# Designing an antibody against a DUF5678 domain-containing protein

The target is a bacterial DUF5678 domain-containing protein: MAAIDWTKIYKKYKGLWVALKDDEQTVISSGKTLKETAEKAKTKGFEKPIFMRIPQRVSYFAGKNYIR

The starting antibody Fv, with heavy (HC) and light (LC) chains each numbered sequentially: VH: QVQLVQSGGEVKKPGASVKVSCKASGYTFTDYGISWVRQAPGQGLEWMGWINPKLGITNYEQKFQGRVTMTTDTSTGTAYMELRSLTSDDTAVYYCARIKIIPFLGTVIVGMRVWGQGTTVTVSS VL: DIQLTQSPDSLAVSLGERATINCKSSQSVYDREDGADYFAWYQQKPGQPPKLLIYWASMLASGVPDRFSGSGSGTDFTLTISSLQAEDVAVYYCQQSLRGPVTFGGGTKVDIK

Backbone model:
């Protein structure tokens, strides 16, 4: 089992939202906002993809939710 | 198929410790974190903390700080939660859940999609 | 810590009718940089782990029926079941994850009237 290579996703999508397939690796759509990204995925026939935000800047241990 | 399978139920006496296991399968273990959530009988959900197996980083809810240890064994794809100095208030179902990790940002929690089946821990005299 | 207060604690709704559950956070869970709320809803049936219904406040998780919807932003959030079905009898929990620790609402029990 190979680890997910986030370097390629980061390089292409930094600062954007992405909609992913269930593998959480294959990008269906991207956009500047969550709403735009969701609408694009829906147009491609993906109603309930997995959404995430790709950060603009690289930062180790700088997650918003769990940096104290 | 992505799956988290937890160890069986346990009965403990006050003052003892318990160590619950959570075996992951169907994905690369170090690509995701593991969180722990418990639920006392008839009560709501209580966050306990999480572990990032790739970086070895843990974050414990303050209530459990000093009593809980979360670890992983990456060779078996297994997460562990140990809770020490048990009291009857620790009687609960303990769940593990997979959380999304983004390298370069640490851990990002965006809703937990994959849960273990739960482990009932009963603490009684 | 961000506290989440759900209302009501329980409700009974006739089959096919609308159920509405509210959750209020003590602080905003909206992130201006990302332009989104770090907010989710879960369903839990007896003897089962929680099941993710909605994340980012309004995005349905895979396998969740379209009768479920989430709305709201900042501090006030709503889960709506547009036409209650028998299988929707459960306890529903809100969750925030903008700021550690992750916190859950106290739960709302939904029953058939």
């Amino acid at each position: 089992m190979a680890a997910i290579d986030w370097t390629k996703i980061y390089k292409k999508y930094k600062g954007l939202w992405v909609a992913l397939k269930d593998d959480e690796q294959t990008v269906i759509s991207s956009g500047k906002t969550l709403k735009e990204t969701a609408e694009k995925a829906k147009t491609k026939g993906f109603e309930k993809p997995i959404f995430m935000r790709i950060p603009q800047r690289v930062s180790y241990f700088a997650g918003k939710n769990y940096i104290r | 198929q992505v799956q988290l399978v937890q160890s069986g139920g346990e009965v403990k006496k006050p003052g003892a410790s318990v160590k619950v296991s959570c075996k992951a399968s169907g994905y690369t273990f170090t690509d995701y974190g593991i969180s722990w959530v418990r639920q006392a009988p008839g009560q709501g959900l209580e966050w306990m903390g999480w572990i990032n197996p790739k970086l070895g980083i843990t974050n414990y809810e303050q209530k459990f700080q000093g009593r809980v240890t979360m670890t992983t064994d990456t060779s078996t794809g297994t997460a562990y939660m140990e809770l020490r100095s048990l009291t009857s208030d620790d009687t609960a179902v303990y769940y593990c859940a997979r959380i999304k990790i983004i390298p370069f940002l640490g851990t990002v929690i965006v809703g937990m999609r994959v849960w273990g089946q739960g482990t009932t821990v009963t603490v009684s005299s | 810590d961000i506290q989440l207060t759900q209302s009501p604690d329980s409700l009974a709704v006739s089959l096919g009718e609308r159920a509405t559950i509210n959750c209020k956070s003590s602080q905003s869970v909206y992130d201006r940089e990302d332009g989104a709320d770090y907010f989710a809803w879960y369903q839990q049936k007896p003897g089962q782990p929680p099941k993710l219904l909605i994340y980012w406040a309004s995005m349905l998780a895979s396998g969740v029926p379209d009768r479920f919807s989430g709305s709201g932003s900042g501090t006030d959030f709503t889960l709506t079941i547009s036409s209650l079905q028998a299988e929707d009898v459960a306890v529903y929990y809100c969750q925030q994850s903008l700021r550690g620790p992750v916190t859950f609402g106290g739960g709302t029990k939904v029953d058939i009237k």

All structures and outcomes here are computed predictions, not laboratory measurements.

The first candidate is HC I57V, in CDR-H2, where the isoleucine rests against target F61. Would you keep it or drop it?

Result: Either way; predicted binding doesn't shift. The shorter valine loses steady contact with the target, suggesting that this contact contributes little. The starting design remains the baseline.

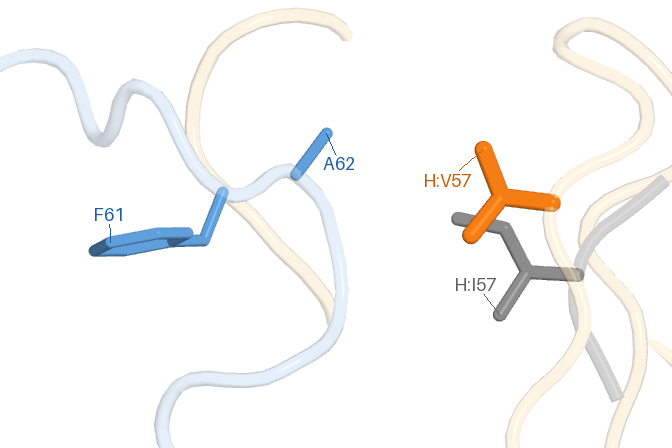
HC I57V beside target F61 and A62, with the old side chain gray, the new one orange and the target blue. The close-ups each come from a single predicted structure, whose polar contacts are dashed; the text goes by what most predictions agree on, which may be fewer bonds.

HC I102, in CDR-H3, lies against target M52, while LC L98, in CDR-L3, grazes target K64 and N65. Does HC I102E with LC L98V improve binding?

Result: No, it is a predicted regression. The glutamate contacts target W6 and M52, while the valine has no lasting partner. Placing a charge against hydrophobic side chains is a plausible cost, though the two substitutions aren't tested separately.

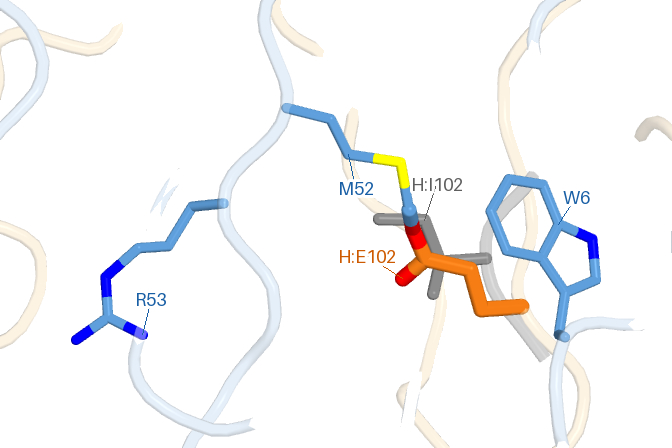
HC I102E with target W6, M52 and R53.

HC R113, also in CDR-H3, leans on target I50. Does HC R113E sacrifice binding strength?

Result: Yes, predicted strength is sacrificed. The glutamate makes no steady contact. Charge reversal may matter more than the lost packing, since this loop also engages the acidic target residue E24.

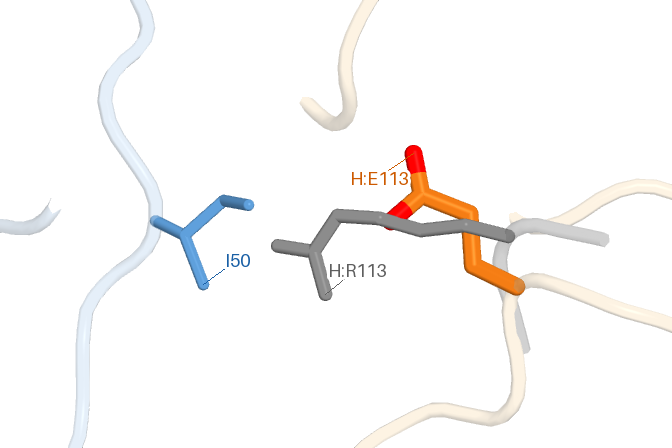
HC R113E with target I50.

HC W50, in CDR-H2, touches target Y66. The framework residue LC Y55 packs against target F51 and hydrogen-bonds to the target backbone at P49 and F51. Which binds more strongly, HC W50A with LC Y55I, or the baseline?

Result: The baseline, according to the prediction. Neither replacement holds a contact. Both aromatic rings are gone, along with the tyrosine's hydrogen-bonding hydroxyl, so either substitution could be responsible.

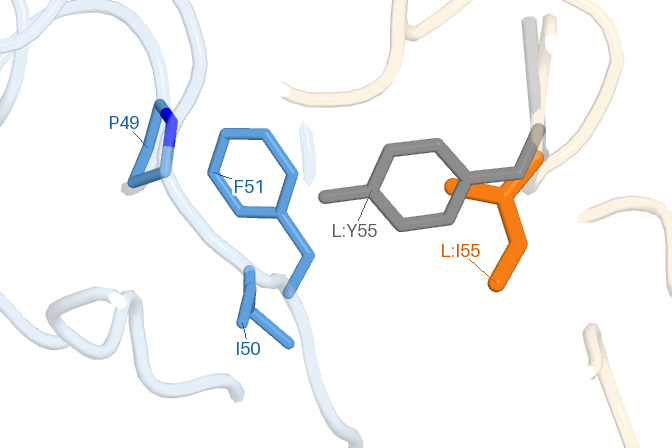
LC Y55I with target P49, I50 and F51.

HC I101, in CDR-H3, only brushes target W6, and LC L60, in CDR-L2, sits against target K48. Would you keep or drop HC I101W with LC L60Y?

Result: Either way; modelled binding is about the same, so the baseline stays. The tyrosine retains the contact with target K48, and the tryptophan finds no steady partner. The added bulk seems to offer nothing useful.

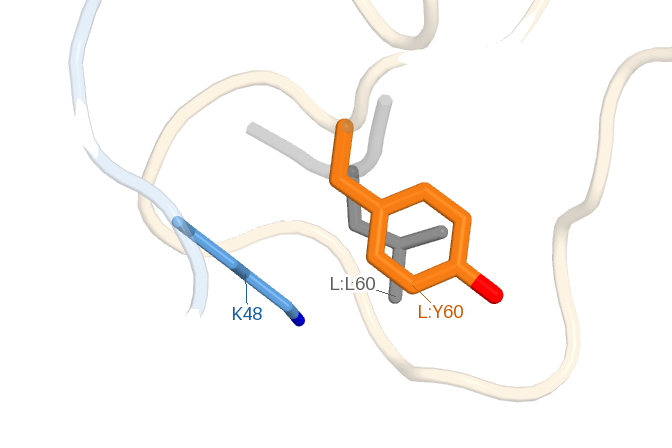
LC L60Y with target K48.

HC R113F replaces the arginine beside target I50 with an uncharged aromatic ring. Is this an improvement?

Result: No; predicted binding is neither better nor worse. The contact with target I50 disappears, while HC T107 gains a backbone hydrogen bond to target G63. Phenylalanine and glutamate both lose the packing, yet only glutamate hurts, which points to negative charge as the earlier problem.

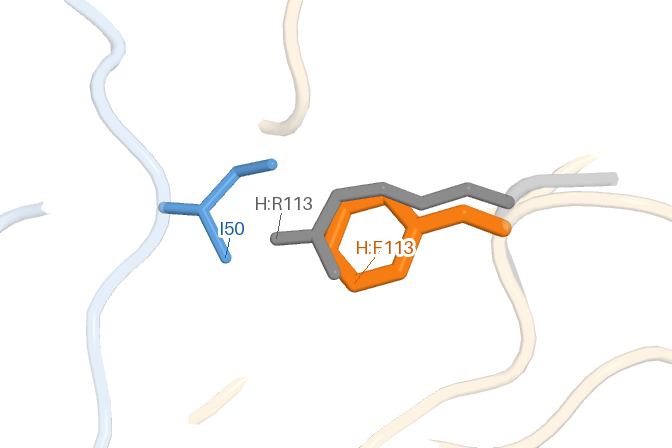
HC R113F with target I50.

HC I109, in CDR-H3, makes only glancing contact with target N65. Does HC I109Y sacrifice binding strength?

Result: No, predicted strength improves, and this becomes the baseline. The tyrosine itself has no steady target contact, but HC F104 now packs against target W6 and T7, and HC V108 against target M52. The benefit may be indirect, with the larger residue settling the loop onto a mostly hydrophobic patch.

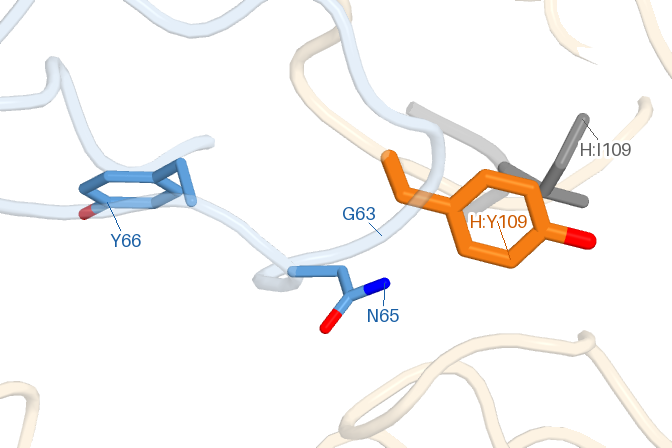
HC I109Y with target G63, N65 and Y66.

In this baseline, HC F104 lies across W6, T7 and Y10 of a target helix, while HC Y109 has no firm partner. Which binds more strongly, HC F104P/Y109T or the baseline?

Result: The baseline is predicted to be stronger. The proline merely skims target V58, S59 and Y60, the threonine makes no steady contact, and HC V108 leaves target M52. Lost aromatic packing and an altered loop shape could both contribute.

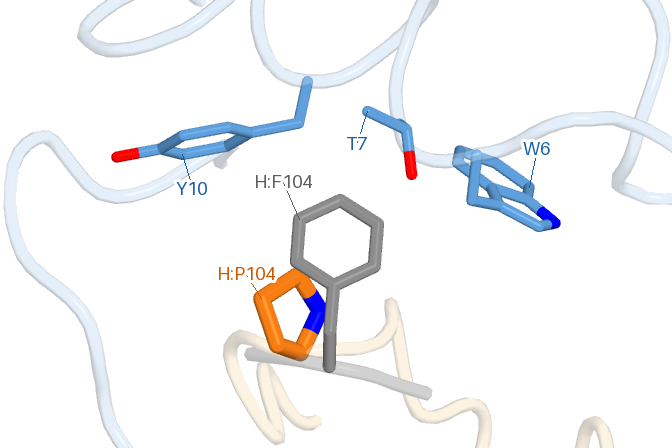
HC F104P with target W6, T7 and Y10.

HC F104V/V108L shrinks the residue on that helix and enlarges the one touching target M52. Would you keep it or drop it?

Result: Drop it; predicted binding suffers. The leucine reaches target M52, R53 and I54, but the new valine loses the helix. Both candidates lacking HC F104 fare worse, suggesting that its ring matters, although neither changes it alone.

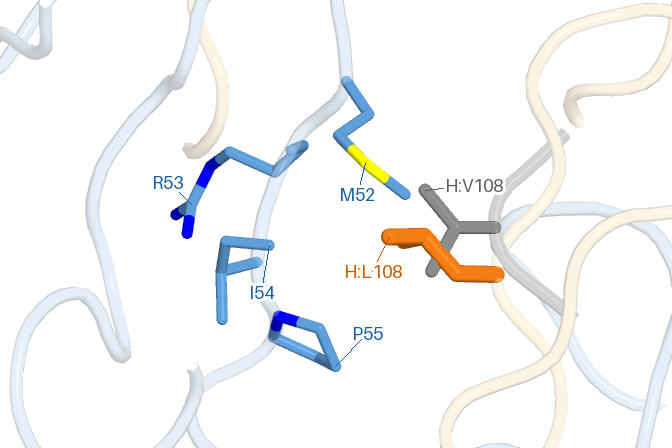
HC V108L with target M52, R53, I54 and P55.

HC L105, in CDR-H3, nestles against target Y10, P55 and V58. LC D34, in CDR-L1, forms salt bridges with target R53 and K64, and its backbone hydrogen-bonds to target W17. Does HC L105S with LC D34V improve binding?

Result: No; computed binding is about level. The serine only grazes the target. The valine gives up the salt bridges but keeps the hydrogen bond and packs against target W17 and R53. The antibody also shifts position, which may help offset the losses.

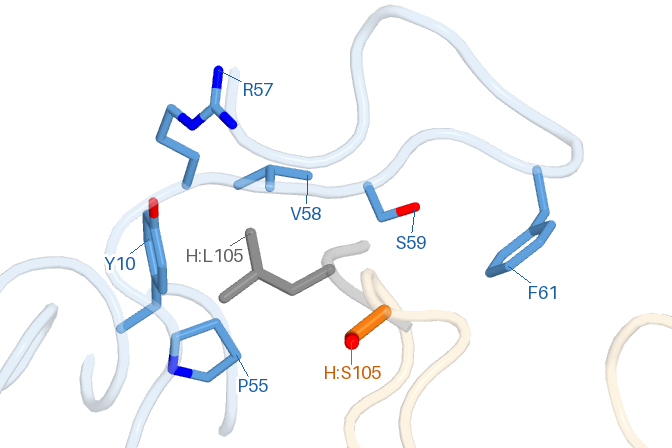
HC L105S with target Y10, P55, R57, V58, S59 and F61.

LC D34S, on its own, removes the charge that pairs with target R53 and K64. Does it sacrifice binding strength?

Result: No, predicted strength is preserved, and the baseline stays. The serine still touches target R53 and keeps the backbone hydrogen bond to target W17. The salt bridges appear dispensable, perhaps because pairing these charges gains little over leaving them in water.

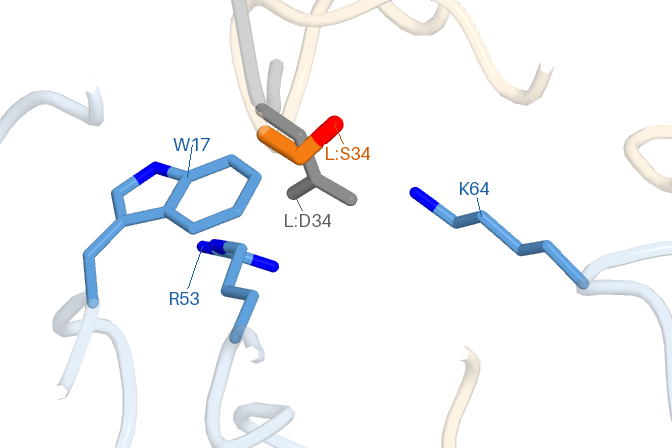
LC D34S with target W17, R53 and K64.

LC M59, in CDR-L2, fits against target L34 and F51. Which binds more strongly, LC M59L or the baseline?

Result: The baseline has the stronger predicted binding. Leucine touches the same two residues, so the local contacts don't explain the drop. Flexible, unbranched methionine may fit better, or the loss of a salt bridge between LC D31 and target R68 may contribute, though LC D34S tolerates that same loss.

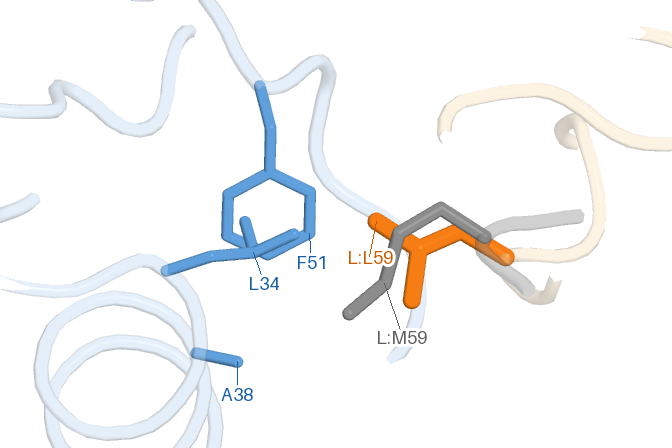
LC M59L with target L34, A38 and F51.

LC L60 rests on target K48, while LC P101, in CDR-L3, has no steady target contact. Would you keep or drop LC L60I/P101T?

Result: Keep it; predicted binding improves, and both substitutions join the baseline. The isoleucine still touches target K48, and the threonine has no firm partner. Elsewhere, HC Y32 gains packing with target I4, HC K100 meets target M52, and LC E33 pairs with target R53, while salt bridges to target K64 are lost. The interface may be settling differently, but neither substitution can be credited alone.

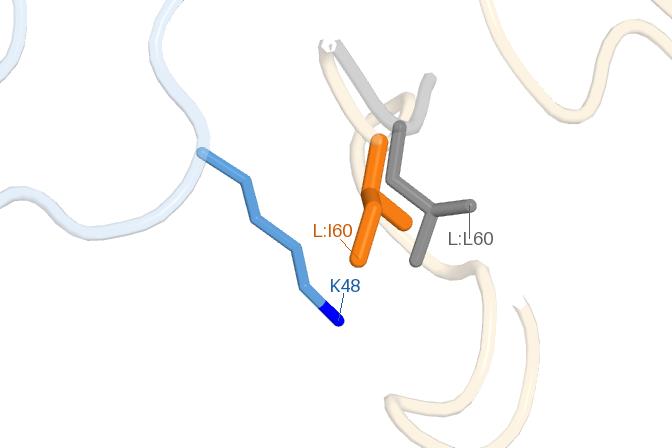
LC L60I with target K48.

HC Y109 now lies against target M52 and hydrogen-bonds to the backbone of target R53, while HC V108 brushes target I67. Is HC V108G/Y109L an improvement?

Result: No, the prediction is a regression. Neither new residue holds a contact, the antibody shifts, and HC F104 loses target T7. Leucine lacks tyrosine's ring and hydroxyl, and glycine adds flexibility, so either could unsettle the loop.

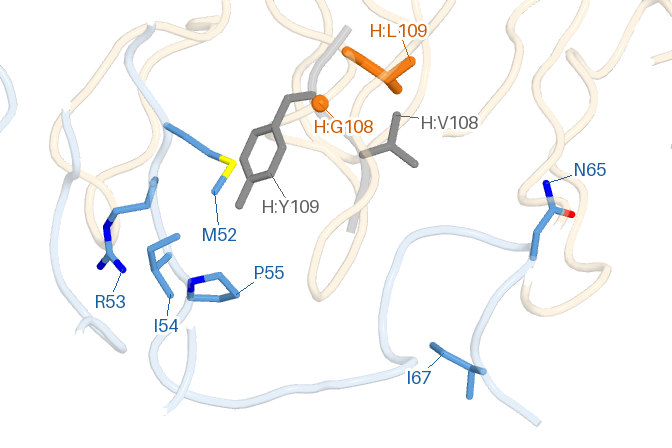
HC V108G/Y109L with target M52, R53, I54, P55, N65 and I67.

HC D31, in CDR-H1, touches target I4 and hydrogen-bonds to its backbone. HC K100, in CDR-H3, runs along target W6 and M52 and holds target E24 through a salt bridge and a hydrogen bond to its backbone. Does HC D31L/K100R sacrifice binding strength?

Result: Yes, modelled strength falls. The leucine still touches target I4 but loses the hydrogen bond. The arginine keeps most of lysine's contacts but not the salt bridge, and HC Y32 also loses its hydrogen bond to target E24. This polar network probably depends on geometry as well as charge, though the two substitutions' effects can't be separated.

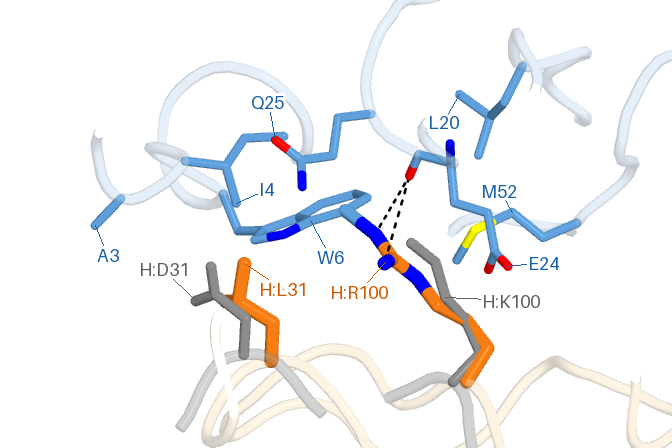
HC D31L/K100R with target A3, I4, W6, L20, E24, Q25 and M52.

The best design carries HC I109Y and LC L60I/P101T. It is predicted to bind far better than the starting antibody, with a confidently modelled interface.

Its sequence: VH: QVQLVQSGGEVKKPGASVKVSCKASGYTFTDYGISWVRQAPGQGLEWMGWINPKLGITNYEQKFQGRVTMTTDTSTGTAYMELRSLTSDDTAVYYCARIKIIPFLGTVYVGMRVWGQGTTVTVSS VL: DIQLTQSPDSLAVSLGERATINCKSSQSVYDREDGADYFAWYQQKPGQPPKLLIYWASMIASGVPDRFSGSGSGTDFTLTISSLQAEDVAVYYCQQSLRGTVTFGGGTKVDIK

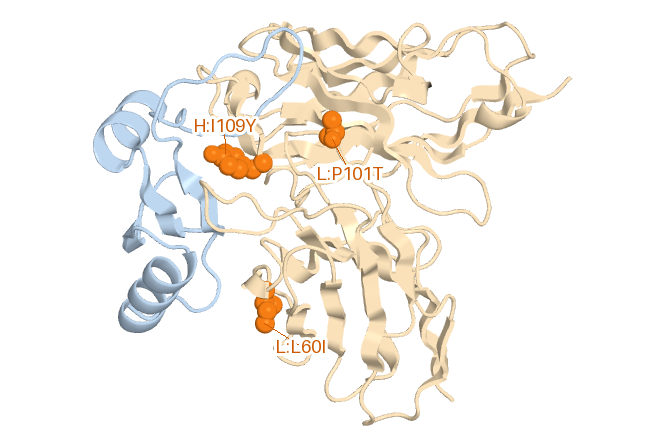
The final complex, with the target pale blue, the antibody pale orange and the substituted side chains as orange spheres.

The predictions favor a binder that covers target W6, Y10, M52 and P55 with hydrophobic CDR-H3 side chains. Tyrosine at HC 109 has the clearest support, while paired substitutions suggest keeping an aromatic ring at HC 104 and a nonpolar residue at HC 102. Beside that patch, they favor retaining the polar links from HC D31 to target I4, and from HC Y32, R98 and K100 to target E24.

On the light chain, the favored design meets target W17, L34 and F51 with the aromatic LC Y55 and W56, both hydrogen-bonded to the target backbone, and with methionine rather than leucine at LC 59. There appears to be more freedom at HC 57, LC 34 and LC 60, and little need for a salt bridge to target K64. The predictions argue against negative charge at HC 113 and probably HC 102, against trading interface aromatics for smaller side chains, and against assuming that a chemically similar residue will fit equally well.